# Editing a minibinder against an HscB homolog

The target is the co-chaperone protein HscB homolog from Betaproteobacteria.

Target sequence: MNLQSDDFELFGVPRRFAQERSALDARWKELQREAHPDRHTASNAAVQRQAMQWSVRINEAYQRIKDPLRRAAYLCELNGAPIRAEDNTAMPADFLVQQMEWREALEDAENLAEVDALEAQVHQARRTTLERCADFIDQQQDYAAAARQVRALMFIARFALDIERKQEQLGQ

Starting binder: SLLERLLRELRERAAELAARFARGEVEDPAEEFFRFSRERLKEYGDELTPEERRRYYAEAGQYFFQLAVL

Predicted structure:
């Protein structure tokens, strides 16, 4: 294992979207136990500094691969389809229209029942989009299509935060 | 046309907000863009056909997404 290993190699798990969270957590704990600076307190400063650098690298890998959205984006990057703000890869018009209609509906919602109904639609869209990511990445190896789904997920995740804010407002 | 004017306004506002974000002058450029786009639609939306209104929202959504990932 070296500094050029990808996060999946570092964690000893398959390079794919489908992962078991418990397996990632267990591997993270094992790697941190081996690299933790406290384990090397009797060592010279260079060894302690290297152990700290490894602990940071392990945490960064864990944070990136434990989250389905970041994991999907990372897999797209590894396969030549990076997610970049400056790339104007057109999202389907129907998707973009739906996103604006959702935001309009949220602004106009006057009670929790209306917001909850919208939230249910958003949760369903998130589930469907994650299933498409899994299929494009793990079954089809179509990383350009997966990247579009990752962009959709980013849009949906941002809107979910707005829903939570509105629910707090109306619940007061 | 009215649609072409509104689409130009969307493009110009998105560019302005991106520049202001880069300078640290705006915290949430996507939210400001949404409010702008919504106000223009409230003001002029009844003058657009349903197809023109969909095109407006498709383009507004594109800029909103671009600003949201900054």
């Amino acid at each position: 294992m070296n500094l050029q290993s990808d996060d999946f190699e570092l964690f000893g798990v398959p390079r794919r979207f489908a992962q078991e969270r418990s397996a990632l957590d267990a591997r993270w704990k094992e790697l941190q136990r081996e690299a933790h600076p406290d384990r090397h307190t009797a060592s010279n400063a260079a060894v302690q500094r290297q152990a700290m650098q490894w602990s940071v690298r392990i945490n960064e890998a864990y944070q990136r691969i434990k989250d389905p959205l970041r994991r999907a984006a990372y897999l797209c990057e590894l396969n030549g389809a990076p997610i970049r703000a400056e790339d104007n890869t057109a999202m389907p018009a129907d998707f973009l229209v739906q996103q604006m209609e959702w935001r309009e509906a949220l602004e106009d919602a006057e009670n929790l029942a209306e917001v909850d109904a919208l939230e249910a639609q958003v949760h369903q869209a998130r589930r469907t989009t994650l299933e498409r990511c899994a299929d494009f990445i793990d079954q089809q190896q179509d990383y350009a299509a997966a990247a579009r789904q990752v962009r959709a997920l980013m849009f949906i995740a941002r809107f979910a935060l707005d829903i939570e804010r509105k629910q707090e407002q109306l619940g007061q | 046309s009215l649609l072409e004017r509104l689409l130009r306004e969307l493009r110009e506002r998105a560019a302005e907000l991106a520049a202001r974000f880069a300078r640290g002058e705006v915290e949430d450029p996507a939210e400001e863009f949404f409010r702008f786009s919504r106000e223009r639609l409230k003001e002029y939306g009844d003058e657009l056909t349903p197809e023109e209104r969909r095109r407006y929202y498709a383009e507004a959504g594109q800029y909103f997404f671009q600003l949201a990932v900054l």

Every structure and binding outcome here comes from prediction, not measurement.

## The binder's second and third helices

What happens on changing the binder's glutamine 62 to leucine and phenylalanine 65 to arginine?

Result: Predicted affinity is far lower, and the starting design remains the running best. Phe65 had rested against the target's Arg151 and Phe155, while the variant cannot be placed reliably. A positive charge probably suits neither neighbour.

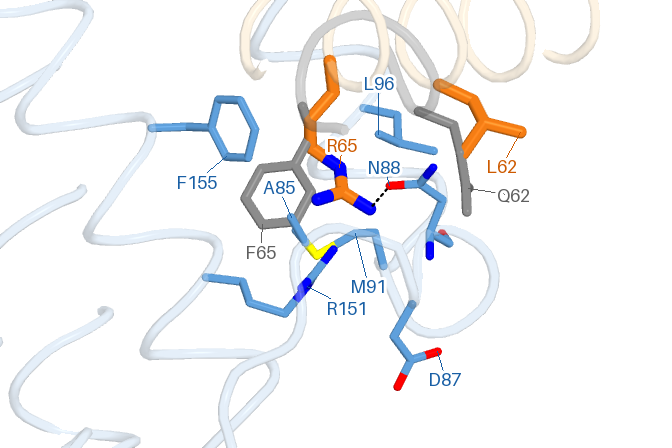
Edits to Leu62 and Arg65 near target Leu96, Arg151 and Phe155, with old side chains gray, new ones orange and target residues blue. These views use one predicted model apiece and draw its polar contacts as dashes; a bond that most other predictions lack is treated as absent in the text.

What about glutamate 39 to arginine with phenylalanine 65 to leucine?

Result: The modelled interface improves, and both edits enter the running best. Leu65 nestles against the target's Phe95, Leu96 and Phe155 and makes a backbone hydrogen bond to its Asn88. Position 39 makes no lasting contact, so leucine is the likelier contributor, though it is not tested alone.

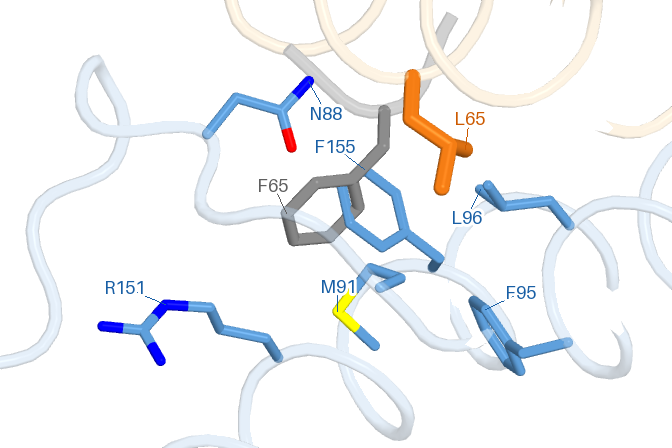
Phenylalanine 65 to leucine, beside target Phe95, Leu96 and Phe155.

How do alanine 30 to aspartate and arginine 54 to asparagine fare?

Result: The step is predicted to be neutral and is not kept. Arg54's salt bridge to the target's Asp94 disappears, while Asn54 and Asp30 merely graze its Val97 and Arg158, respectively. That bridge appears dispensable here.

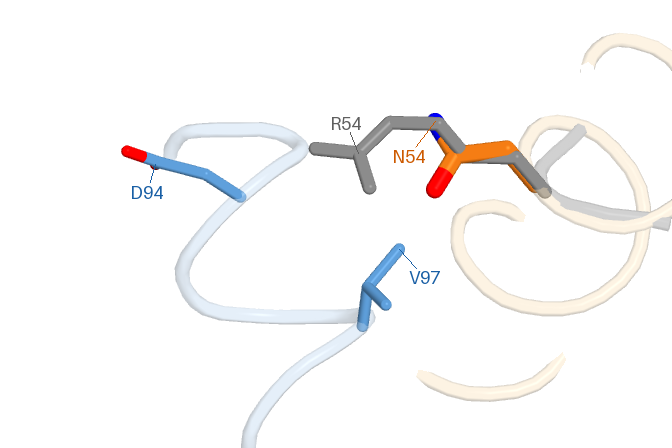
Arginine 54 to asparagine, beside target Asp94 and Val97.

What follows from phenylalanine 64 to tryptophan and leucine 65 to tyrosine?

Result: The pair comes out behind in the prediction. The larger rings reach further target residues, including Gln99 and Met91, but the binder's Phe34 and Arg54 lose contacts. Extra bulk may disturb the fit elsewhere.

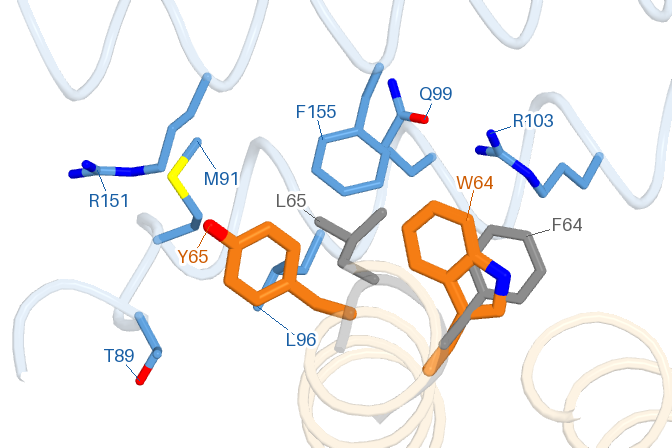
Edits to Trp64 and Tyr65, near target Met91, Gln99 and Phe155.

What if the edits are arginine 54 to tryptophan and alanine 58 to tryptophan?

Result: They are predicted to be strongly deleterious. No dependable arrangement emerges. Ala58 had sat against the target's Ala93, where a large ring may be hard to accommodate.

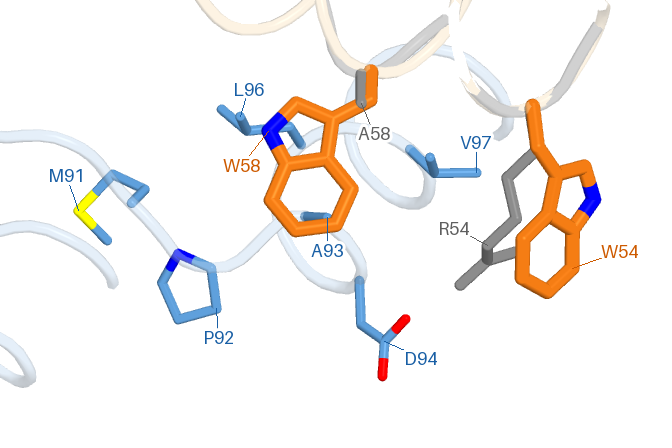
Edits to Trp54 and Trp58, overlaid on the earlier pose near target Ala93 and Asp94.

How does arginine 38 to lysine with alanine 58 to glutamate compare?

Result: The modelled interface deteriorates sharply. Lys38 keeps the salt bridges to the target's Glu107 and Asp108 but stops touching its Glu104, and Glu58 still meets its Ala93. These modest changes do not explain so large a drop.

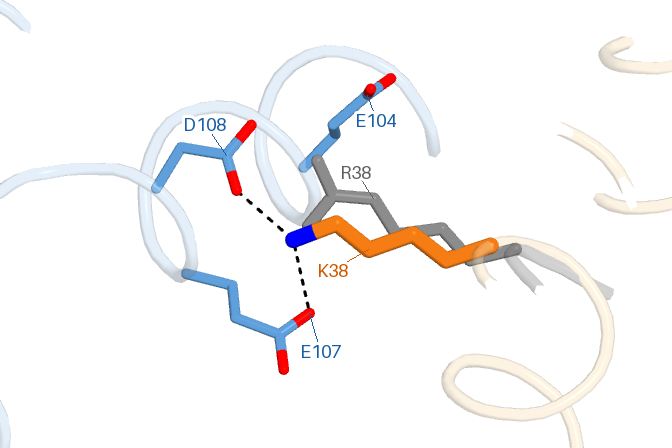
Arginine 38 to lysine, beside target Glu104, Glu107 and Asp108.

## Along the target helix carrying Met100

What comes of phenylalanine 34 to serine and glycine 61 to arginine?

Result: This step is predicted to weaken binding greatly. The binder finds no convincing position. Serine removes a ring that covered the target's Met100, Arg103 and Glu104, while arginine may crowd its Leu96 and Met100.

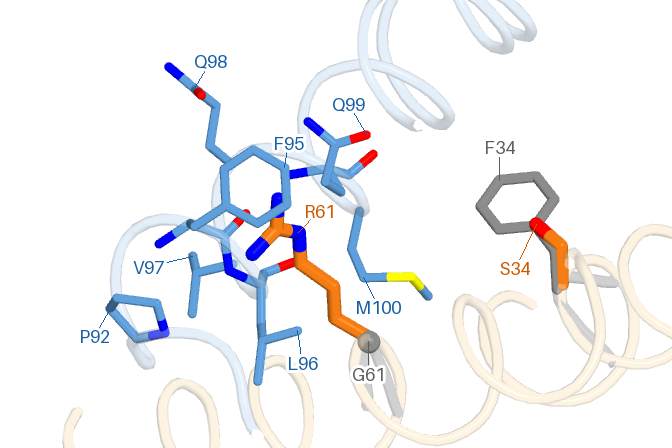
Edits to Ser34 and Arg61, overlaid on the earlier pose near target Leu96 and Met100.

And phenylalanine 64 to glutamine with leucine 65 to lysine?

Result: Predicted affinity is much lower, and the placement becomes uncertain. The old side chains covered the target's Phe95, Leu96, Met100 and Phe155, an oily surface that polar replacements probably match poorly.

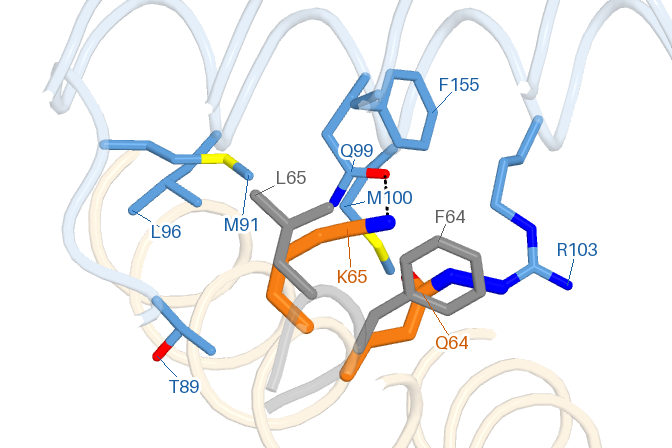
Edits to Gln64 and Lys65, near target Leu96, Met100 and Phe155.

What do arginine 38 to aspartate and alanine 58 to lysine do?

Result: The variant falls far behind in the prediction, with no trustworthy pose. Arg38 had paired with the target's Glu107 and Asp108, which would likely repel aspartate. Lys58 may add to the cost.

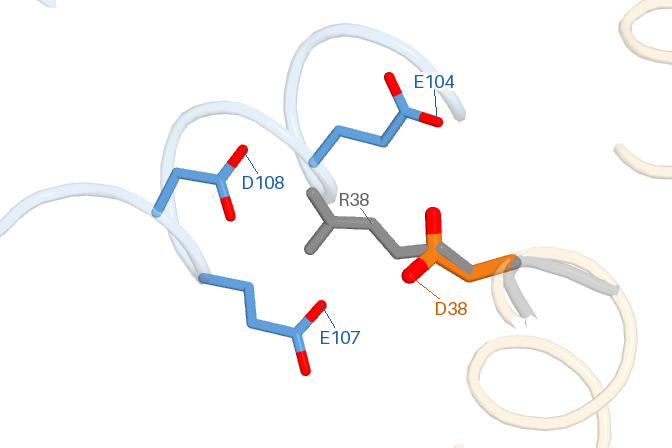
Arginine 38 to aspartate, overlaid on the earlier pose near target Glu107 and Asp108.

Where does phenylalanine 34 to aspartate with leucine 65 to tryptophan lead?

Result: The modelled interface deteriorates severely. Asp34 trades broad packing for a salt bridge to the target's Arg103, and Trp65 reaches its Ile83 and Arg151. The binder shifts, and its Arg38 loses its salt bridges and lands near the like-charged target Arg103.

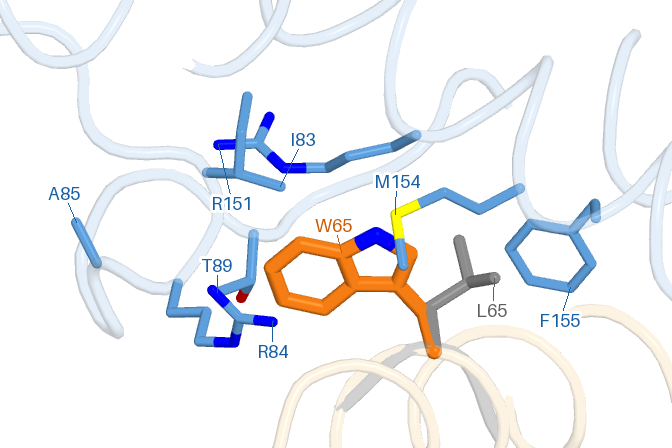
Leucine 65 to tryptophan near target Ile83, Arg151 and Phe155, with the old binder overlaid on the new pose.

What about phenylalanine 34 to aspartate with tyrosine 57 to phenylalanine?

Result: The pair is predicted to be highly deleterious. No reliable complex is found. The binder gives up both Phe34's ring and the Tyr57 hydroxyl, the likely source of a hydrogen bond to the target's Glu104. Either loss could matter.

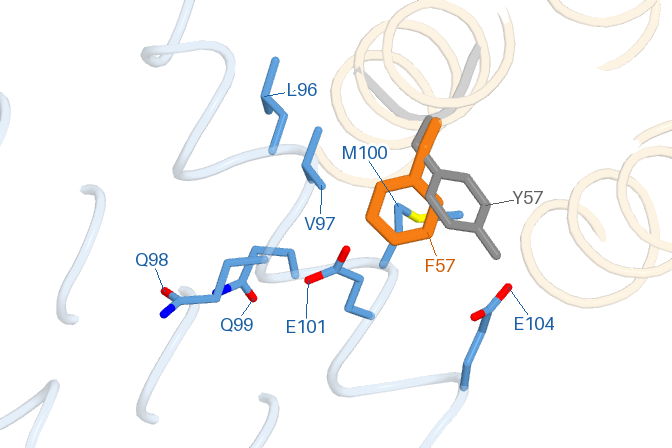
Tyrosine 57 to phenylalanine, overlaid on the earlier pose near target Val97 and Glu104.

How do alanine 58 to tryptophan and glutamine 62 to leucine perform?

Result: Predicted affinity is lower. Trp58 lies against the target's Ala93 and Leu96, while position 62 loosens its contact with that leucine. A pose survives, suggesting that Trp58 alone does not explain the larger loss seen alongside Trp54.

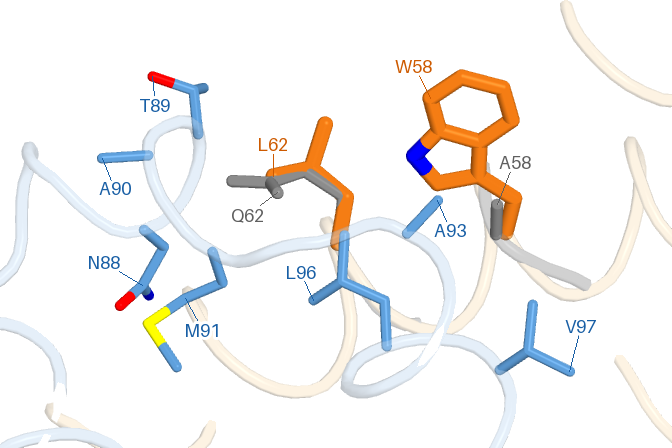
Edits to Trp58 and Leu62, near target Ala93 and Leu96.

## Around the target's Glu104 and Phe155

What is the effect of serine 37 to tyrosine and alanine 68 to leucine?

Result: The step is predicted to strengthen binding and becomes the running best. Where serine only brushed the target's Met100, Tyr37 lies against it and hydrogen-bonds to its Glu104. Leu68 adds packing against target Phe155 and Arg158. Together these gains apparently outweigh contacts lost by the binder's Arg38 and Tyr57.

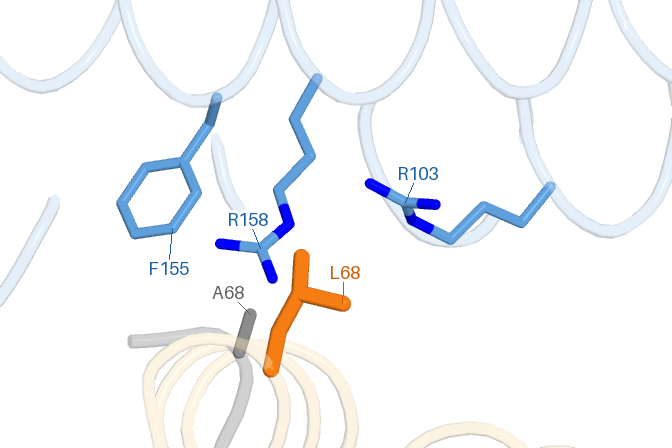
Alanine 68 to leucine, beside target Phe155 and Arg158.

What happens with glutamine 66 to tryptophan and leucine 68 to tryptophan?

Result: This design comes out far behind in the prediction. Trp68 keeps leucine's contacts and adds the target's Phe159, while position 66 lets go of its Asn88. The contacts leave the size of the loss unexplained.

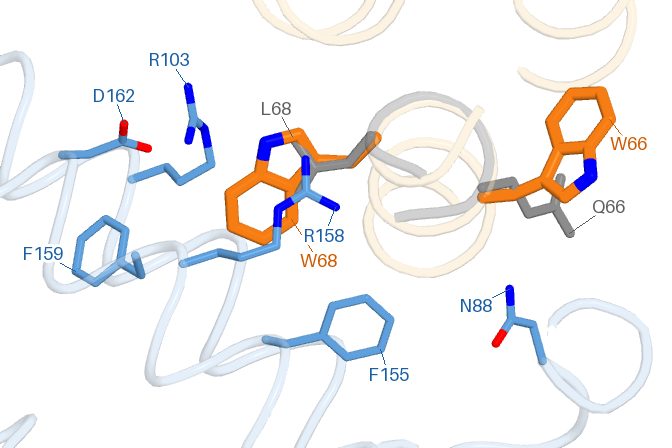
Edits to Trp66 and Trp68, near target Asn88, Phe155 and Phe159.

How about tyrosine 57 to arginine with alanine 60 to glycine?

Result: Predicted affinity is higher, so both edits join the running best. Arg57 keeps contact with the target's Val97, reaches its Glu101 and forms a salt bridge with its Glu104. The binder's Arg38 also regains its bridge to target Glu107. Positive charge plausibly suits this acidic stretch, though Gly60, which only skims target Met100, may contribute.

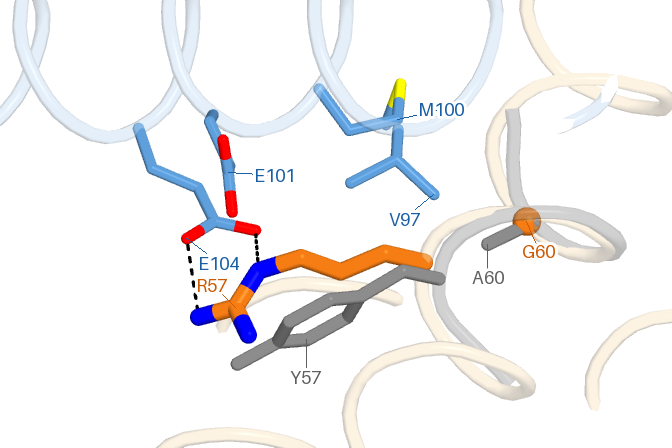
Edits to Arg57 and Gly60, near target Met100, Glu101 and Glu104.

What do glycine 61 to isoleucine and leucine 65 to isoleucine bring?

Result: They are predicted to weaken binding markedly. Ile61 presses on the target's Leu96 and Met100, and Ile65 keeps leucine's partners, but the binder's Tyr37, Arg38 and Arg54 lose interactions. A side chain at 61 may wedge the helices apart.

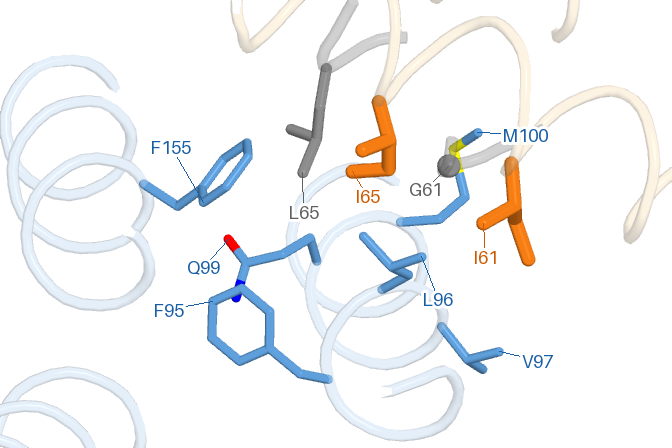
Edits to Ile61 and Ile65, near target Leu96, Met100 and Phe155.

And glycine 61 to proline with leucine 68 to isoleucine?

Result: Predicted affinity is far lower, with no credible placement. Proline probably disrupts the binder's third helix, and isoleucine's branching may alter the fit against the target's Phe155 and Arg158.

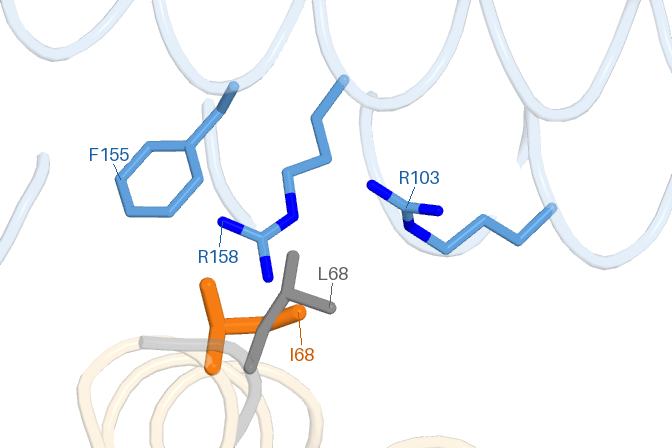
Leucine 68 to isoleucine, overlaid on the earlier pose near target Phe155 and Arg158.

What follows from phenylalanine 64 to glutamate and leucine 68 to phenylalanine?

Result: The modelled interface deteriorates. Glu64 gains a salt bridge to the target's Arg103, but Phe68 lacks the backbone hydrogen bond to its Arg158, and the binder's Leu65 leaves target Leu96. The new charge pairing seemingly fails to compensate.

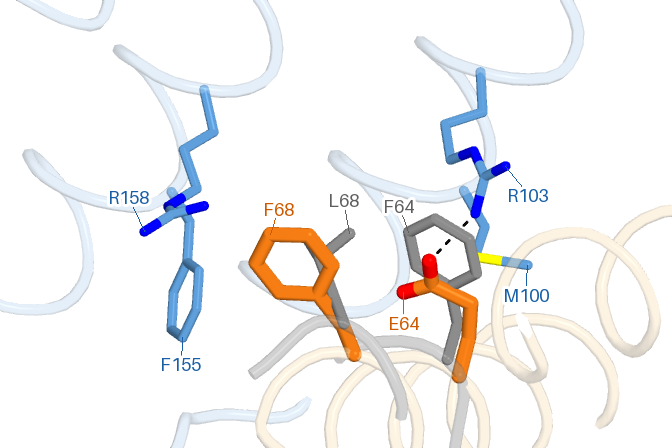
Edits to Glu64 and Phe68, near target Arg103, Phe155 and Arg158.

## The interface as a whole

The overall best design carries Tyr37, Arg39, Arg57, Gly60, Leu65 and Leu68. It comes out far ahead of the start in the prediction, with a confidently modelled interface.

Final binder: SLLERLLRELRERAAELAARFARGEVEDPAEEFFRFYRRRLKEYGDELTPEERRRYRAEGGQYFLQLLVL

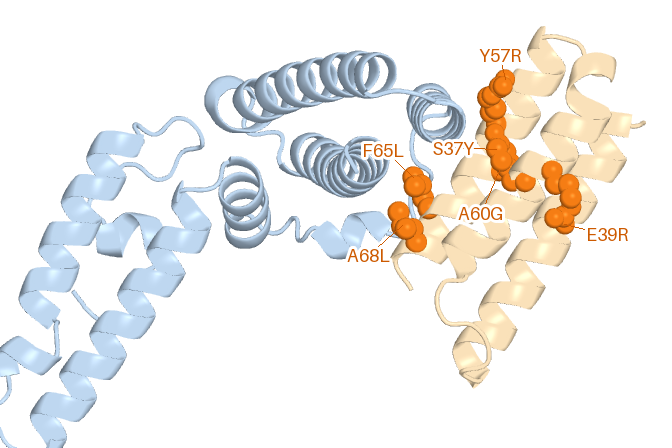
The final complex, with the target pale blue, the binder pale orange and side chains that differ from the start as orange spheres.

The predictions favor hydrophobic packing flanked by positive charge. The binder's Phe34, Tyr37 and Phe64 gather around the target's Met100, with tyrosine also hydrogen-bonding to its Glu104. Binder Leu65, Leu68 and Val69 cover target Phe155. Arginines at binder positions 38 and 57 complement the target's acidic Glu104, Glu107 and Asp108, whereas the salt bridge from position 54 seems less important.

The predictions also favor keeping binder positions 58 and 61 small. They disfavor polar replacements at 34, 64 and 65, an acid at 38, and large rings or isoleucine in place of the leucines at 65 and 68. Because the edits come in pairs, each single-position preference remains an inference.